Designing a minibinder for a Bacillus nucleotide-sugar-binding protein

A loop phenylalanine stands out in a site built largely from helices. It belongs to the target, a nucleotide diphospho-sugar-binding domain-containing protein from the Bacillus subtilis group. All structures and binding outcomes here come from computation, not from experiment.

Target sequence, possibly a single domain: PTFAMNEEFLKEMMGTYMRGSFEDSPHYESYKQLAETLNTDFQAGIKKPFDVFSSEGDLTIVFTSREFQPMAEQFGDQYVFVGPSITERAGNNDFPFEQIDNENVLFISMGTIFNNQKQFFNQCLEVCKDFDGKIVLSIGKNIKANELNDIPENFIVRPYVPQLEILKRASLFVTHGGMNSTSEGLYFETPLVVIPMGADQFAVGNQVEKIGAGKVLKKEQLSESLLKETIQEVMNNPVYAEKAKDIGQSLKAAGGSKKAADSILEVVKHKTQSANA

Starting minibinder, 71 residues: SSYFEENREYFEGILKELVKRAKEKFPDMDEESQKLLGEVEDALAKGTISPDSFIKIFIVLIKGELRKLRR

Modelled complex:
Amino acid sequence: PTFAMNEEFLKEMMGTYMRGSFEDSPHYESYKQLAETLNTDFQAGIKKPFDVFSSEGDLTIVFTSREFQPMAEQFGDQYVFVGPSITERAGNNDFPFEQIDNENVLFISMGTIFNNQKQFFNQCLEVCKDFDGKIVLSIGKNIKANELNDIPENFIVRPYVPQLEILKRASLFVTHGGMNSTSEGLYFETPLVVIPMGADQFAVGNQVEKIGAGKVLKKEQLSESLLKETIQEVMNNPVYAEKAKDIGQSLKAAGGSKKAADSILEVVKHKTQSANA
Amino acid sequence: SSYFEENREYFEGILKELVKRAKEKFPDMDEESQKLLGEVEDALAKGTISPDSFIKIFIVLIKGELRKLRR
């Protein structure tokens, strides 16, 4: 799951995503028998084999920081916030970084599929043509650049771009609010304009706005004037960048896979020691 | 694509740390644990880990802790 949520909300939103994968393992029966032995012979109190990736288990590992987590105070010690997966990709050296180095950079990437993509991209061209800096616009595979209106000279338009490297240079990131892209933007301390298109993007965008690292634009209210005003507000008010920095630092400091492993080992040790008492 | 596949590299990192810790904490593993750990290491090296890899490492960890209790 994107965020930790209380058990009631999770049952309505989530379904059985990770537990089924473990239950398909040929070793799952051995695991169940070992847990039963611990419960029977050592009174360990294991209700199910370790559900380390399930909100209903003894340990829930959450791929964000407590600082970005909505209602974090409601999630006790069984919830371990380890930060997002930010993985350096093999270099794509086709991108003309010399055109954006030492520039004020606005990055626009909206994921892969949504209605009226051409209209949205043309709105971006019109709104940002007078931006004092460079625009990196990722348009995906469904629209070719020559299908758009005339591309202003301050734009770099590509189907795909090296997003992490661009985010290291970006002053603002316009995104659909996918959890991965949002986490990447905040990790590199970039304030956001979030335009949710569906799924968990609304919850992600709402949290970005609540923590003050960006603004949400509803697609139903989207217009050239509102997009322009929102970009200007987030770009020109330093509070957004300050909050994005705070959250980015929390994501970097969350502990990653080492903290996840430490937490798993502590649960195993605790359950085994309880059996001994 | 599943949640596991979308986050494969993160799960690989966790699994690598768990393998490292298992070796450090339980140097005198039984034969079954040694075999399971070897299979996890092989899957990591080949980039073929799966949820089954986690079941294997959990068995190793639980058996390791149980052996400590018997001493």

The binder's first helix runs past that phenylalanine, target F63, and along the target helix bearing A261 and L265. Its third helix meets a largely hydrophobic surface that includes target F22, Y31 and L34. Each design mutates the incumbent, the best binder so far, and is compared with it.

1. What does I62T, in the third helix, do to the starting design? Prediction: It ranks worse. Binder I62 sits among target Y31, L34 and F50, and the threonine variant cannot be placed reliably. A smaller, polar side chain probably suits this oily pocket poorly.

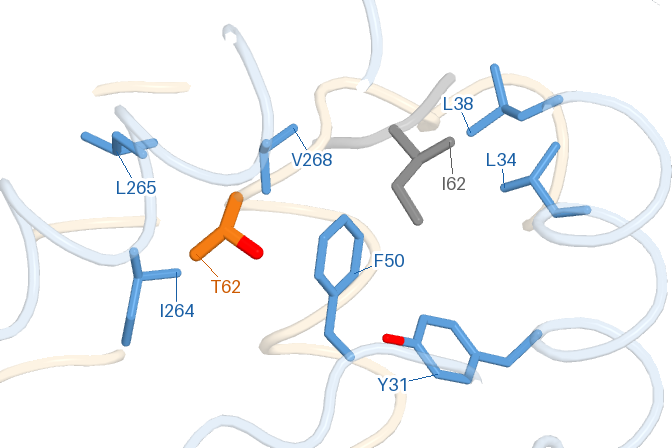
I62T laid onto the earlier pose near target Y31, L34 and F50, with the old side chain gray, the new one orange and target residues blue. Only one of the repeated predictions is pictured each time, with dashes for its possible hydrogen bonds; the discussion ignores those that don't recur across predictions.

2. How does Y3K, early in the first helix, fare? Prediction: Predicted binding is reduced. Binder Y3 rests against target P1 and M18, whereas the lysine design has no dependable pose. The ring may supply a broad nonpolar face that a flexible, charged chain cannot replace.

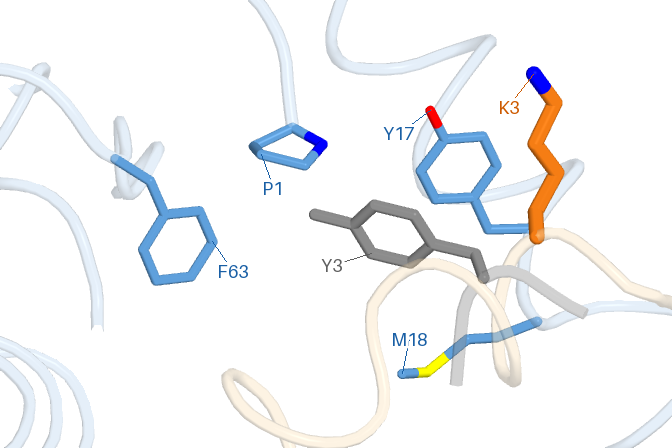
Y3K beside target P1, Y17, M18 and F63.

3. What follows from K25H/P51L, in the first and third helices? Prediction: Predicted binding is about unchanged, and neither mutation is kept. Binder H25 grazes target L265, where K25 had no lasting contact. Binder L51 retains proline's contacts with target S21 and F22 and adds Y17 and M18. Binder R21 gains a hydrogen bond to the backbone of target K258, but binder I14, E17 and L18 each lose some packing, so the changes may cancel.

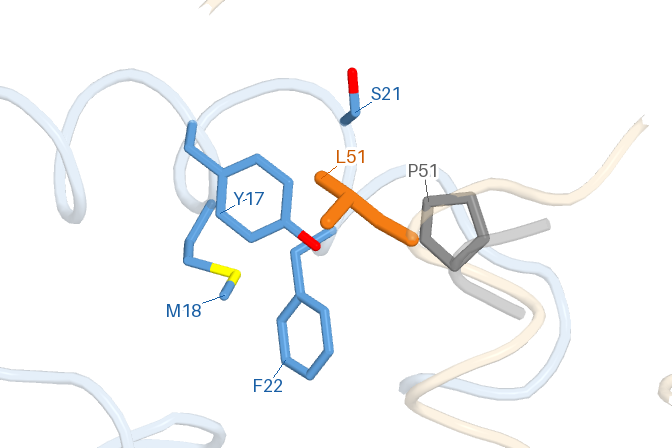
P51L with target Y17, M18, S21 and F22.

4. Does E39H, in the second helix, make a difference? Prediction: The design ranks worse. Binder E39 only brushes target H27, yet replacing the acid with histidine leaves the complex without a reliable pose. So faint a contact does not explain the result.

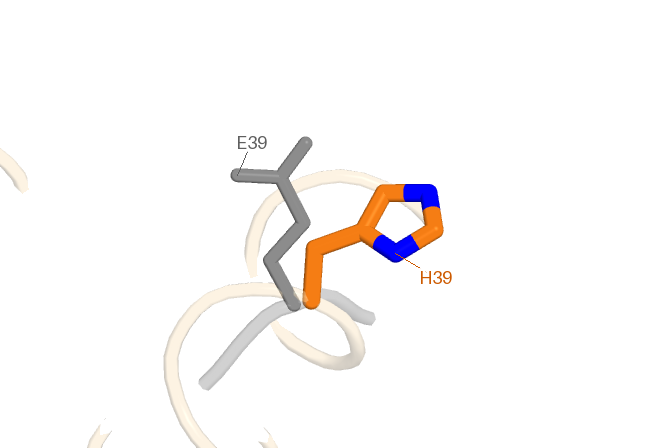
E39H, with no target residue near enough to be drawn.

5. How does Y10N/I49V, in the first helix and a loop, compare? Prediction: Predicted binding is greatly improved, and this design becomes the incumbent. Binder Y10 lies against target F63, P84 and S85. The smaller asparagine still meets F63 and S85 and adds a hydrogen bond to the S85 backbone. Nearby, the backbone of binder E6 bonds to target N180, binder N7 reaches target F63, and binder E9 forms a salt bridge with target R89, although binder I14 loses its packing against target S257. A compact amide plausibly lets the helix settle against this loop. Neither I49 nor V49 in the binder holds a steady target contact, but the mutations are not tested separately, so neither can take sole credit.

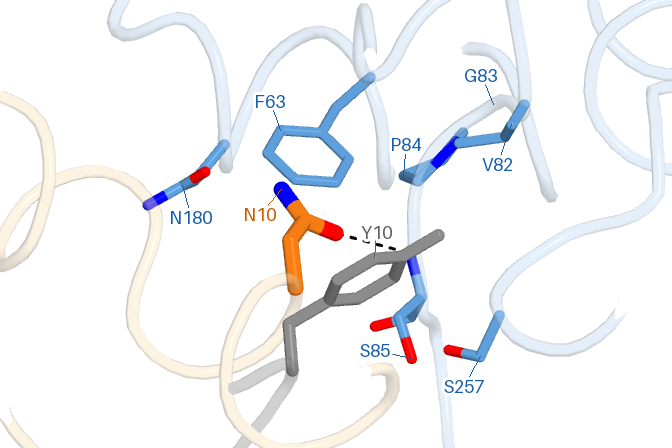
Y10N among target F63, P84, S85 and N180.

6. What is the effect of E9P/E65Y, in the first and third helices? Prediction: It ranks about level with the incumbent, which stays. Binder P9 only skims target S85, giving up glutamate's salt bridge to target R89 but also its closeness to the like-charged E184. Binder Y65 keeps the contacts with target K269 and T272 and adds V268. Lost attraction may be offset by less repulsion and extra packing.

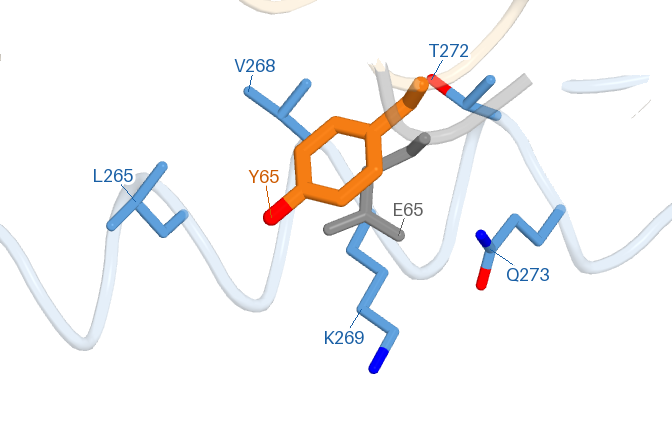
E65Y alongside target V268, K269 and T272.

7. What happens when E17R reverses a charge in the first helix? Prediction: The design ranks far worse. Binder E17 lies against target K258 and A261, and with arginine no trustworthy arrangement emerges. Repulsion from target K258 is a reasonable inference, though the modelled glutamate forms no salt bridge with it.

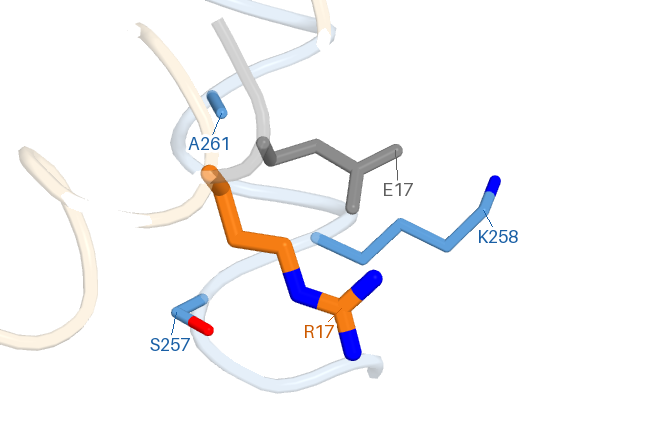
E17R near target S257, K258 and A261.

8. How does the first helix respond to N10K? Prediction: Predicted binding is sharply reduced. Lysine still contacts target F63 and S85 but lacks asparagine's hydrogen bond to the S85 backbone. The links from binder E6 to target N180 and from binder E9 to target R89 also disappear. This suggests that a short side chain with the right bonding geometry supports the neighboring polar contacts too.

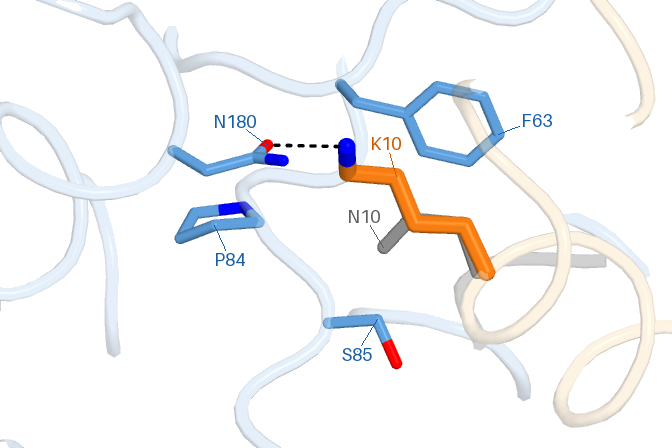
N10K with target F63, P84, S85 and N180.

9. Where does R21K, farther along the first helix, rank? Prediction: It ranks worse than the incumbent. Both side chains form a salt bridge with target D262 and touch L265, so the local contacts do not explain the difference. Elsewhere, binder F58 loses contact with target F22. Arginine's broader charged group may hold the pairing better.

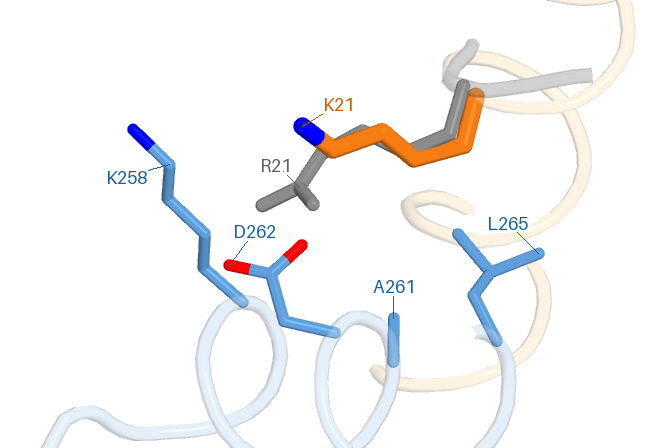
R21K beside target K258, A261, D262 and L265.

10. What comes of L18K/D52L, in the first and third helices? Prediction: Predicted binding is greatly reduced. In the incumbent, binder L18 nestles among target A261, I264 and L265, and binder D52 hydrogen-bonds to target S25. The variant has no credible placement. Burying a charge and removing a polar partner could each be costly, and this design cannot separate them.

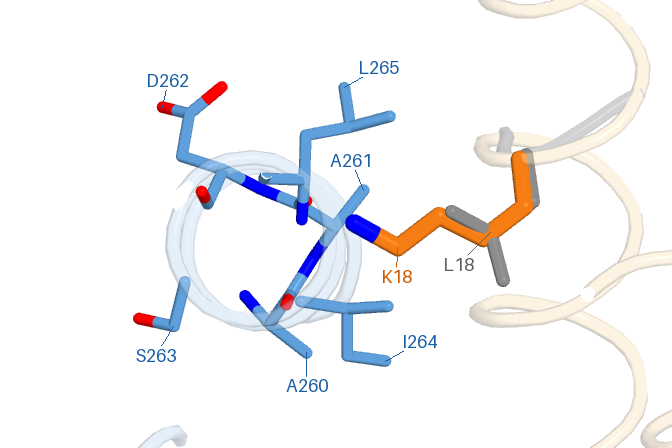
L18K laid onto the earlier pose near target A261, I264 and L265.

11. How does I14T/F58Y, adding hydroxyls to the first and third helices, turn out? Prediction: It ranks worse. At binder position 14, contact with target A260 survives while F63 is lost. At binder position 58, target F53 remains while F22 and Y31 are lost. Binder N10 gains a backbone hydrogen bond to target S85, apparently too little to compensate. Either mutation may be too polar for its surroundings.

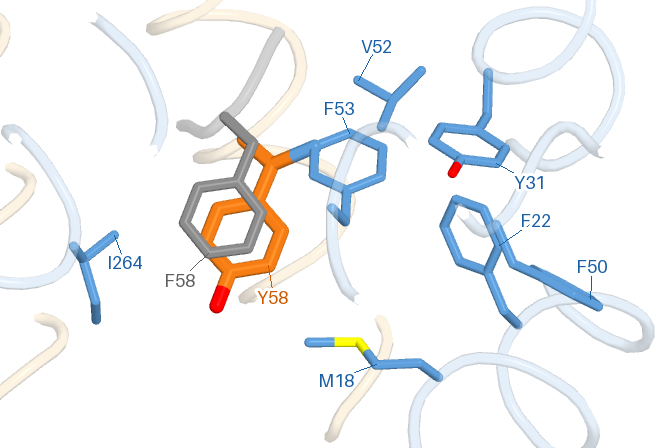
F58Y among target F22, Y31, V52 and F53.

12. What does I55M do in the third helix? Prediction: Predicted binding is improved, and M55 joins N10 and V49 in the new incumbent. Like isoleucine, methionine contacts target F22, H27 and Y31. It leaves target S25 and gains a hydrogen bond from its backbone to Y31. The flexible, unbranched chain may fit better between these rings. The gain comes even though binder D52, F58 and I62 lose interactions with target S25, F22 and Y31, respectively.

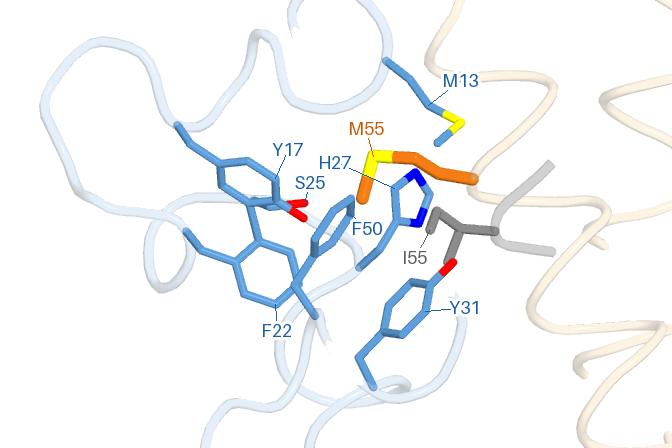
I55M with target F22, S25, H27 and Y31.

13. Does E65F, late in the third helix, alter the ranking? Prediction: Predicted binding is essentially unchanged, so the incumbent stays. Phenylalanine keeps glutamate's contacts with target K269 and T272 and adds L265 and V268. However, binder M55 loses its backbone bond to target Y31, and binder N10 and D52 lose some packing. Extra hydrophobic contact here seems to bring no net benefit.

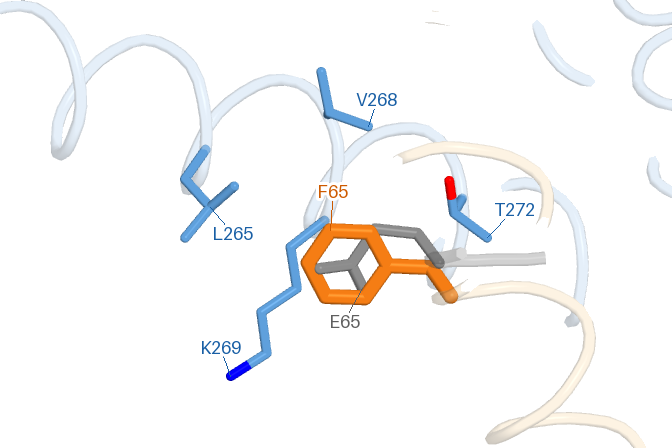
E65F alongside target L265, V268, K269 and T272.

14. How does N10M/D52N, in the first and third helices, fare? Prediction: The design ranks worse. Binder M10 touches target F63, P84 and S85 without asparagine's hydrogen bond. Binder N52 loses aspartate's bond to target H27 and only grazes S30, Y31 and L34. The pose shifts, and binder M55 parts from target F22 and H27. Either lost hydrogen bond could contribute.

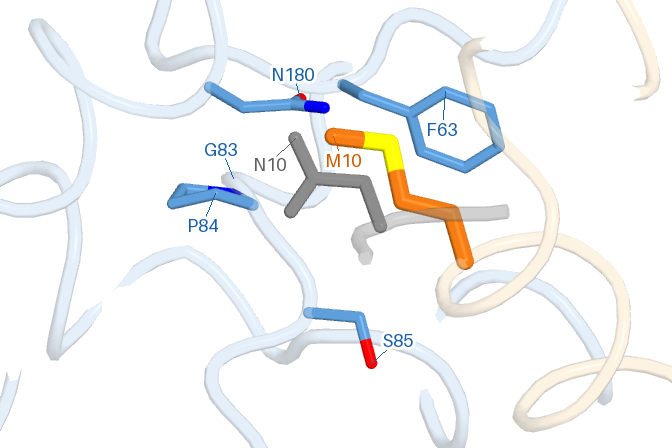
N10M near target F63, P84, S85 and N180.

15. What results from S2R, in the binder's N-terminal loop? Prediction: Predicted binding is reduced. Serine lightly touches target E12, but arginine finds no steady partner despite its complementary charge. Binder I59 gains contact with target L34, while binder M55 loses its bond to target Y31 and binder L66 leaves target L38. The local contacts offer no clear explanation.

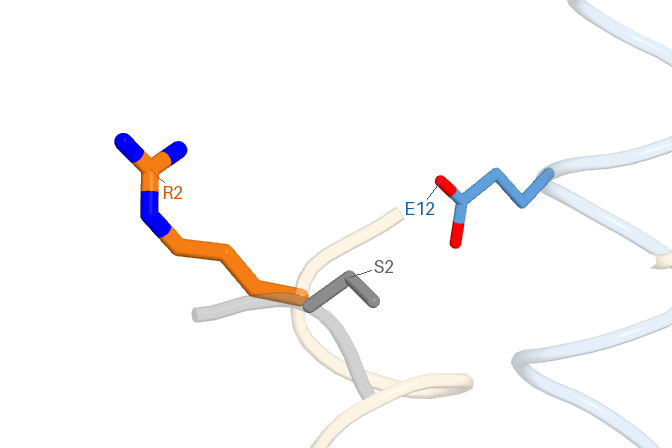
S2R beside target E12.

The best design overall is design 12, which carries Y10N/I49V/I55M. It ranks far better than the start, and its interface is predicted with confidence.

Final sequence: SSYFEENRENFEGILKELVKRAKEKFPDMDEESQKLLGEVEDALAKGTVSPDSFMKIFIVLIKGELRKLRR

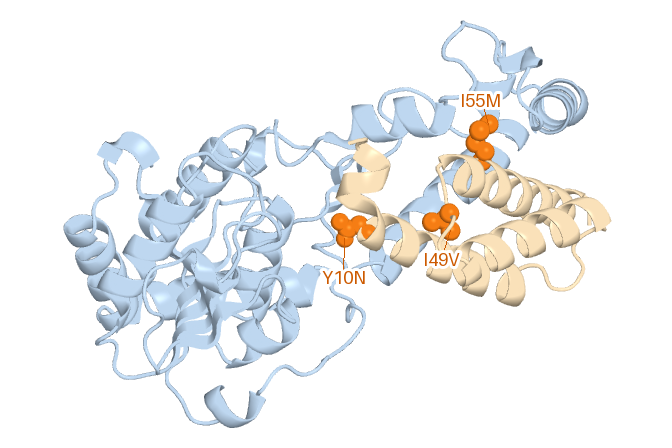
The final complex, with the target pale blue, the binder pale orange and the side chains changed by Y10N/I49V/I55M as orange spheres.

The predictions favor a hydrophobic binding face with well-placed polar groups around it. In the binder's first helix, asparagine is the best residue tried at position 10, where it meets target F63 and bonds to the S85 backbone. Tyrosine is preferred to lysine at binder position 3, and nonpolar I14 and L18 cover the target helix around A260 and I264. Charged partners appear specific: binder E17 beside target K258, and binder R21, in preference to lysine, opposite target D262.

In the third helix, the predictions favor flexible M55 among target F22, H27 and Y31, with hydrophobic binder F58 and I62 near target F53. Binder D52 supplies a hydrogen bond to target H27, though it is never mutated alone. Binder position 65 accepts glutamate or an aromatic ring about equally. The predictions argue against polar substitutions in the hydrophobic face, long or bulky residues at position 10, arginine at positions 2 and 17, and histidine at position 39.